Student: The target is an anthozoan homolog of the Ragulator complex protein LAMTOR4: MAGSTYGLDKIAGVQGYLVVNPDGAVLASSGDLENDEKTAGVIVDMLQTASMIPLSGDSSHSLKRLSVHFGNFVLMATVTNQRIFIVKRPTTETE

The starting design is a 63-residue minibinder: MSPAMRRLVRLARELARLYGLDLVAEFDYRDRDNVIRVRIKVRGGRPRVLSITMGPASAAELN

Computed backbone of the complex, before any changes:
């Protein structure tokens, strides 16, 4: 897979990233998330579970982003073209 | 709370544990404008917010 960054290196303050397929396999990783299969697996499970929530209305494209805020950093997961992109970045300021 | 939402909350708790948050799970669920917010309370400390935001991503957000 050429171009493993998918533009992820363009995001300011990125502390790490993961590129994951829907089956949970890590296709690329870097930084604080290097080879972090546990985070990838939980995030994929969360995305699959959230897609079953009725408010998403059966649209296969209604859920495109999952953000998890830990106070000092954020994990942002985006789904595009059957790939899951997970980025860890710092929160801009105090809470 | 639906079974899917209950599982999502459990997964959010599991994710928090991976990052060293020792949780006494107290979840405050909100469904507003396709945004679900889950709040997780840290044992013995001030409340921390593990916010889960779900919704369509704009094309600009991929940059």
């Amino acid at each position: 897979m050429a171009g493993s960054t998918y533009g992820l290196d363009k995001i300011a303050g990125v502390q790490g990233y993961l590129v994951v397929n829907p089956d949970g396999a890590v296709l690329a990783s870097s930084g604080d998330l290097e080879n972090d299969e546990k985070t990838a697996g939980v995030i994929v499970d969360m995305l699959q579970t959230a897609s079953m929530i009725p408010l998403s209305g059966d649209s296969s494209h209604s859920l495109k982003r999952l953000s998890v805020h830990f106070g000092n950093f954020v994990l942002m997961a985006t789904v595009t073209n059957q790939r899951i992109f997970i980025v860890k970045r710092p929160t801009t300021e105090t809470e | 709370m639906s079974p899917a939402m209950r599982r999502l909350v459990r997964l959010a708790r599991e994710l928090a544990r991976l990052y060293g948050l020792d949780l006494v799970a107290e979840f405050d669920y909100r469904d507003r404008d396709n945004v679900i917010r889950v709040r997780i309370k840290v044992r013995g400390g001030r409340p921390r917010v593990l916010s889960i935001t779900m919704g369509p991503a704009s094309a600009a957000e991929l940059n």

How does it sit?

Tutor: Its first helix lays L8, L11 and L15 against a target helix carrying V42 and M46. Its third strand pairs with the target strand from R65 to H69, and binder D31 and I36 rest against the target loop at L55. All structures and outcomes here come from computational prediction, not measurement.

Student: Round one mutates the binder from A to D at position 4 and R to Y at position 7. What happens?

Tutor: Computed binding stays about level. Binder D4 keeps target I53 and adds M52, while binder Y7 still touches target T49 but lacks the arginine's hydrogen bond. The starting sequence remains the working design.

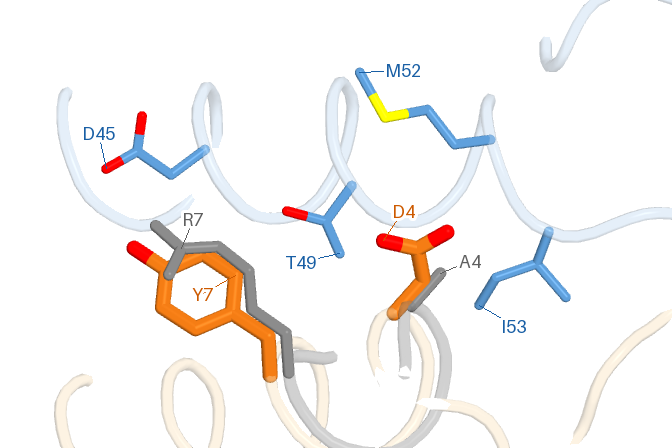
A to D at position 4 and R to Y at position 7, with old side chains gray, new ones orange, and target D45, T49, M52 and I53 blue. Throughout, dashed lines are the polar contacts of just the one model drawn; the text counts only contacts that most of the models share.

Student: What about E to T at position 26?

Tutor: The modelled interface is about as good as before, so the mutation is left behind. In this pose, neither side chain at that first-strand position makes lasting contact with the target.

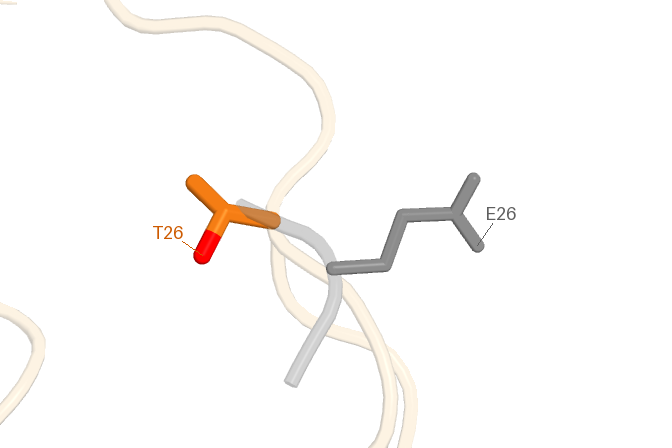
E to T at position 26, with no target residue near enough to draw.

Student: And D to H at position 31 with L to A at position 62?

Tutor: Predicted binding hardly moves, and neither is kept. The histidine lies against target L55, as the aspartate does, and adds a hydrogen bond to the backbone of target P54. Position 62 loses only a glancing touch on target T78.

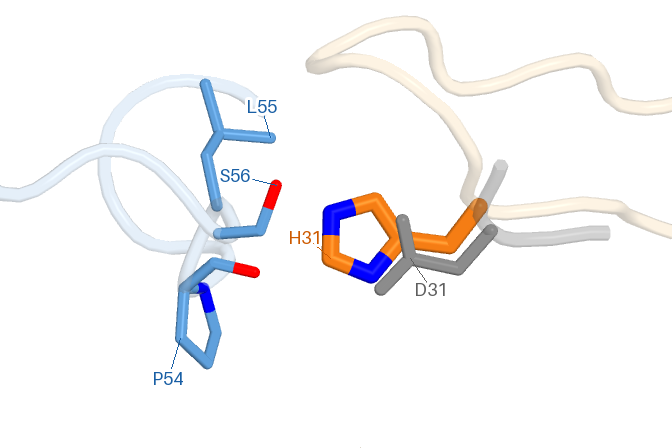
D to H at position 31, beside target P54, L55 and S56.

Student: How about L to I at position 8 and A to I at position 16?

Tutor: This variant is predicted to bind about as tightly, so the working design stands. Position 8, still hydrophobic, trades target M46 for T49 and A50. Position 16 gives up a faint contact with target F70.

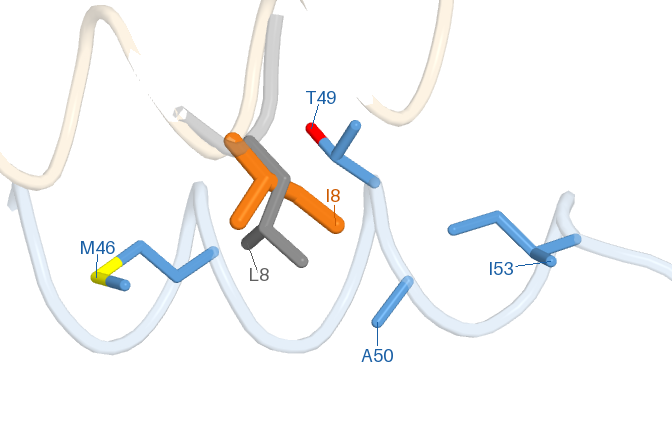
L to I at position 8, among target M46, T49, A50 and I53.

Student: What does D to Y at position 31 do?

Tutor: Computed binding goes up, and this becomes the working design. The tyrosine only grazes target I53 and P54, whereas the aspartate rests on L55, so its own contacts don't explain the gain. The effect may be indirect: binder L8, L15 and A16 pick up target T49, I43 and F70, respectively, although other contacts are lost.

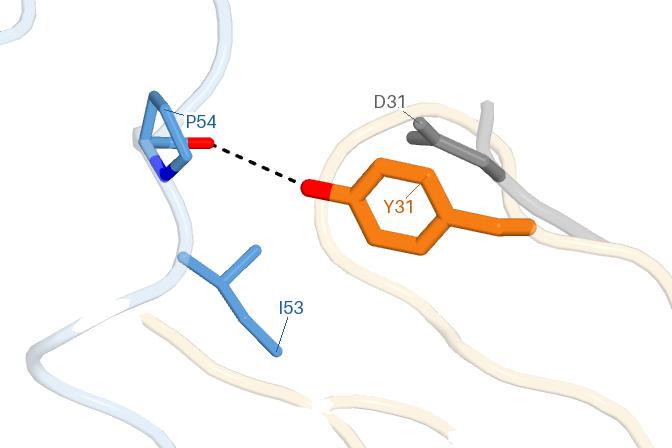
D to Y at position 31 near target I53 and P54, with the old binder laid onto the new pose.

Student: Round six brings L to I at position 21 and R to Y at position 48. How does it fare?

Tutor: It is predicted to bind more tightly, and both mutations carry forward. Position 21 eases away from target F70, while binder Y48 covers target V68 and F70, where the arginine has no stable contact. An aromatic ring plausibly suits that hydrophobic patch, but the pose shifts too, and neither mutation is tested alone.

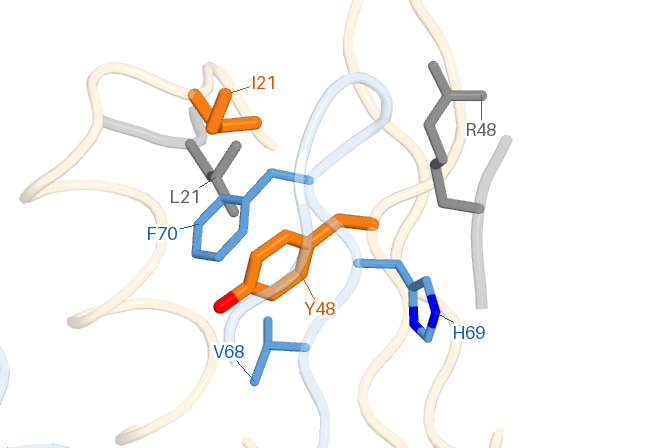
R to Y at position 48 and L to I at position 21 by target V68, H69 and F70, with the old binder laid onto the new pose.

Student: And P to S at position 56 with A to S at position 57?

Tutor: The modelled interface deteriorates, so both are dropped. Position 56 only skims the target either way, while position 57 exchanges packing against target S60 for a light touch on K64. That loss, or the flexibility that comes with removing a proline, may be responsible.

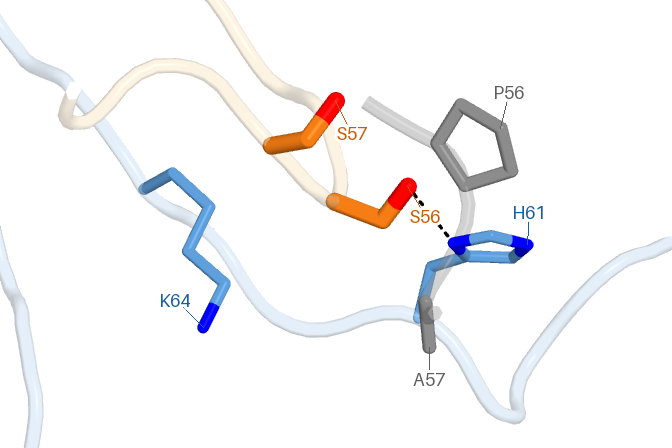
P to S at position 56 and A to S at position 57 near target H61 and K64, with the old binder laid onto the new pose.

Student: What follows from L to E at position 8 and L to W at position 11?

Tutor: Computed binding goes down sharply, and the working design stays. Binder E8 keeps target M46 and adds T49 and A50, probably burying a charge in largely nonpolar surroundings. Binder W11 meets target D45 and M46 as the leucine does, though its bulk could also contribute.

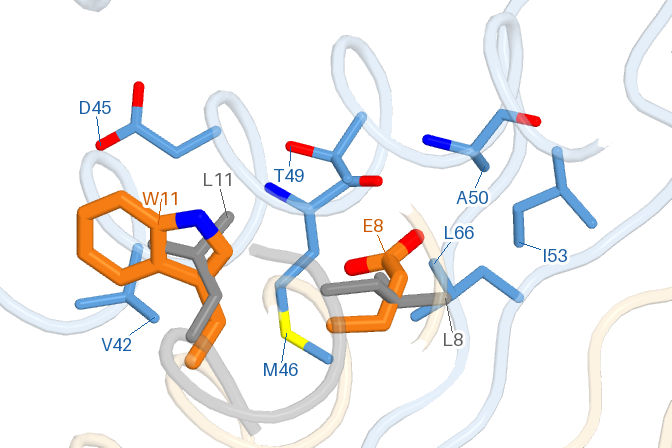
L to W at position 11 and L to E at position 8, with target residues including D45, M46, T49 and A50.

Student: What about L to A at position 50 and I to V at position 52?

Tutor: The design is predicted to bind far more weakly and is set aside. Binder position 50 loses target M46 and L66, touching V68 instead, and position 52 keeps target A50 and L63 but loses L66. The smaller side chains likely leave this hydrophobic region underfilled.

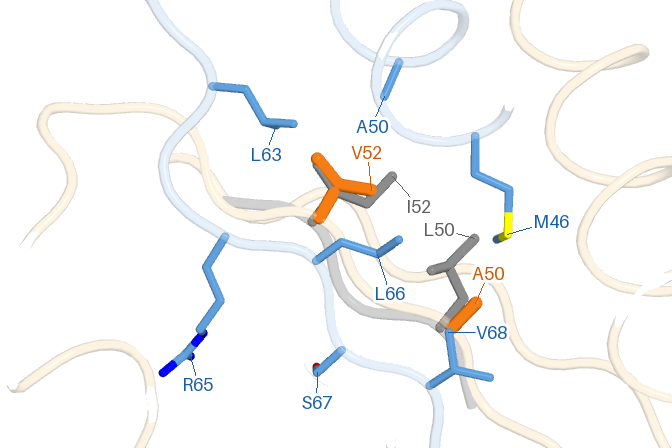
I to V at position 52 and L to A at position 50, with target residues including M46, L63, L66 and V68.

Student: And L to E at position 18 with A to T at position 57?

Tutor: The modelled interface deteriorates badly, so neither stays. Binder E18 retains the leucine's contact with target K38 and gains a hydrogen bond to T39, but sits near the negative target D36. Repulsion may outweigh the new bond, though position 57 also loses target S60.

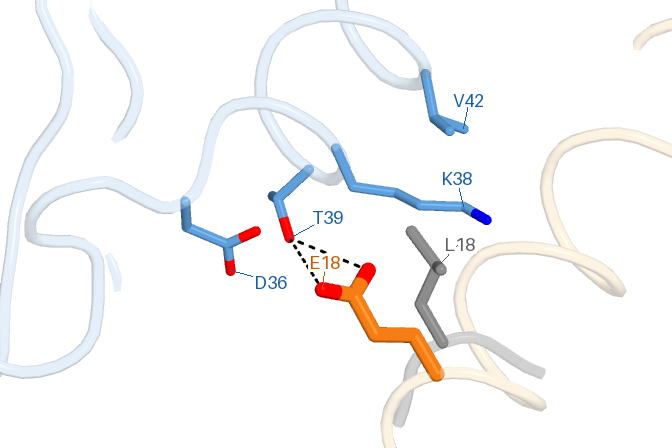
L to E at position 18, beside target D36, K38, T39 and V42.

Student: How do Y to M at position 19 and M to E at position 54 fare?

Tutor: Computed binding goes far down, and both are discarded. Binder M19 still reaches target F70, F73 and L75 but lacks the tyrosine's hydrogen bond to T39. Binder E54 loses target L63 and puts a charge against L55. Either could be costly.

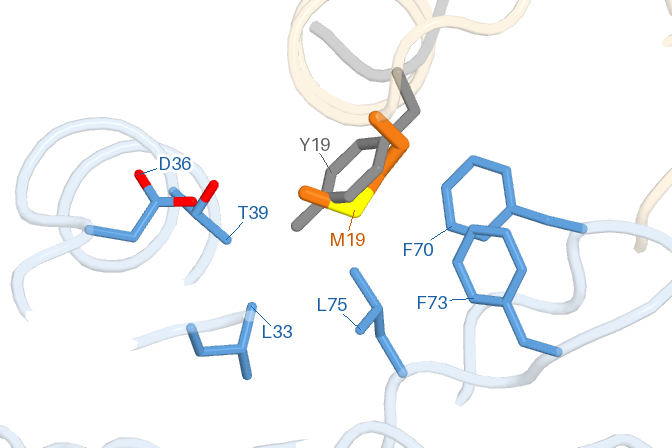
Y to M at position 19, with target residues including T39, F70, F73 and L75.

Student: What of L to M at position 15 and G to N at position 55?

Tutor: Much weaker binding is predicted, so the working design holds. Position 15 gains target I43 and M46 but loses V68. The glycine's backbone hydrogen bond to target S62 gives way to marginal contacts, suggesting disturbed strand pairing, although the two effects can't be separated.

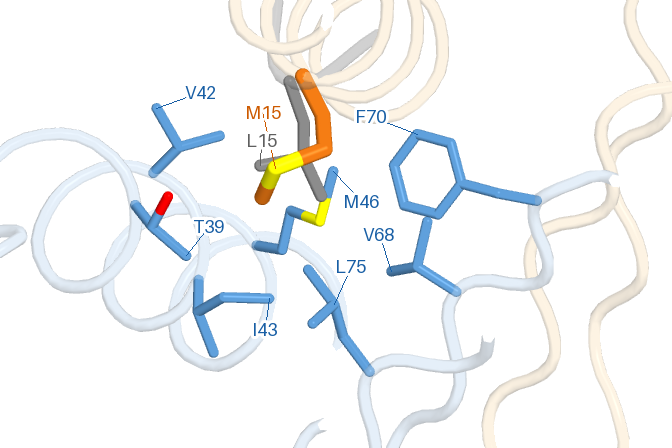
L to M at position 15, with target residues including V42, I43, M46 and V68.

Student: And R to W at position 7 with Y to F at position 48?

Tutor: Computed binding is essentially unchanged, and neither is adopted. Binder W7 stays against target T49 without the arginine's hydrogen bond. Binder F48 covers target V68 and F70 like the tyrosine, suggesting that the hydroxyl matters little.

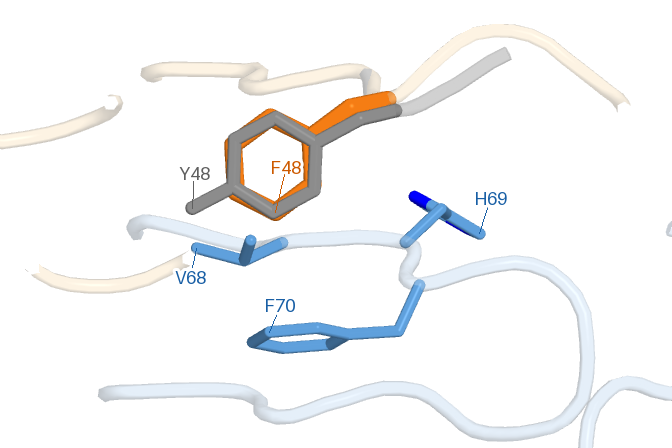
Y to F at position 48, beside target V68, H69 and F70.

Student: What does M to P at position 1 do?

Tutor: It makes no real difference to predicted binding and is not kept. Neither residue at this end of the binder settles against the target.

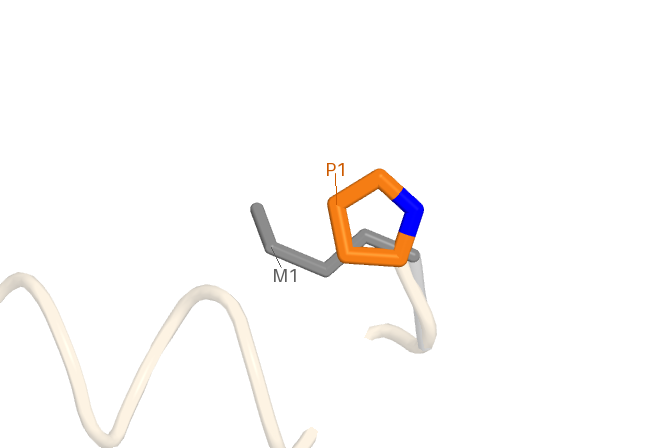
M to P at position 1, with no target residue near enough to draw.

Student: Round fifteen combines E to T at position 26 with D to E at position 28. What happens?

Tutor: The modelled interface improves greatly, giving a new working design. Neither old residue has a steady contact, but the pose shifts and the binder's first strand now pairs with the target. Binder T26 makes a backbone hydrogen bond with target S67, while binder E28 bonds to the backbone of target K64 and R65 and lies against R65. Backbone bonds don't explain why these side chains favor the shift. The threonine alone is neutral in round two, but on a different background, so the credit stays with the pair.

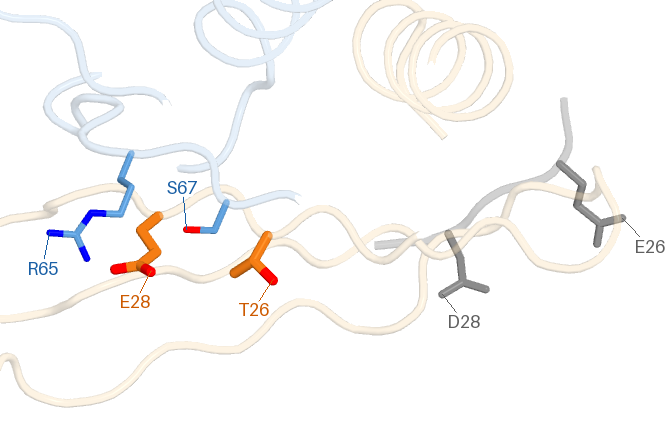
D to E at position 28 and E to T at position 26 by target R65 and S67, with the old binder laid onto the new pose.

Student: And A to S at position 4 with Y to D at position 29?

Tutor: Computed binding goes down steeply, and both are rejected. Binder Y29 hydrogen-bonds to the backbone of target A50 and nestles among A50, L55, H61, S62 and L63, whereas the aspartate holds none of them and the pose changes. Losing the ring is the likelier cause, but position 4 also loses target M52.

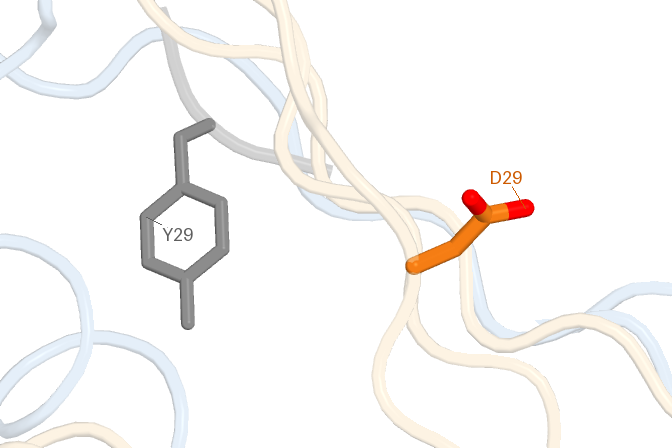
Y to D at position 29, with the old binder laid onto the new pose and no target residue near enough to draw.

Student: Which design comes out best overall?

Tutor: The one from round fifteen, with a confidently modelled interface and far tighter predicted binding than the start. It carries I21, T26, E28, Y31 and Y48: MSPAMRRLVRLARELARLYGIDLVATFEYRYRDNVIRVRIKVRGGRPYVLSITMGPASAAELN

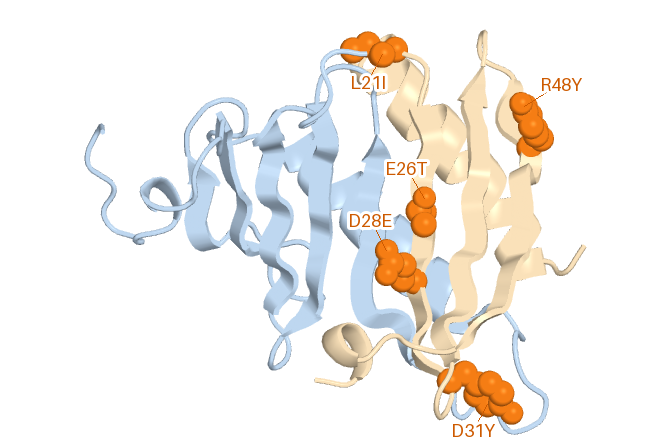
The whole final complex, with the target pale blue, the binder pale orange and side chains that differ from the start as orange spheres.

Student: So what does this target want from a binder?

Tutor: The predictions favor a hydrophobic helix face beside a paired strand. On the binder's helix, leucines at 8, 11 and 15 cover the surface around target V42 and M46, while Y19 offers a ring to target F70, F73 and L75 and a hydrogen bond to T39.

In the best pose, binder positions 24, 26, 28 and 30 pair through their backbones with the target between S62 and H69. Aromatic binder F27 and Y29 fill the space around target A50 and L63, binder Y31 lies against the target loop, and binder R32 forms a salt bridge with target D58. The lessons about the third strand belong to the earlier poses.

With the caution that the evidence comes from paired mutations, the predictions disfavor acidic residues on the hydrophobic face or near target D36, smaller side chains at hydrophobic contacts, and lost backbone pairing.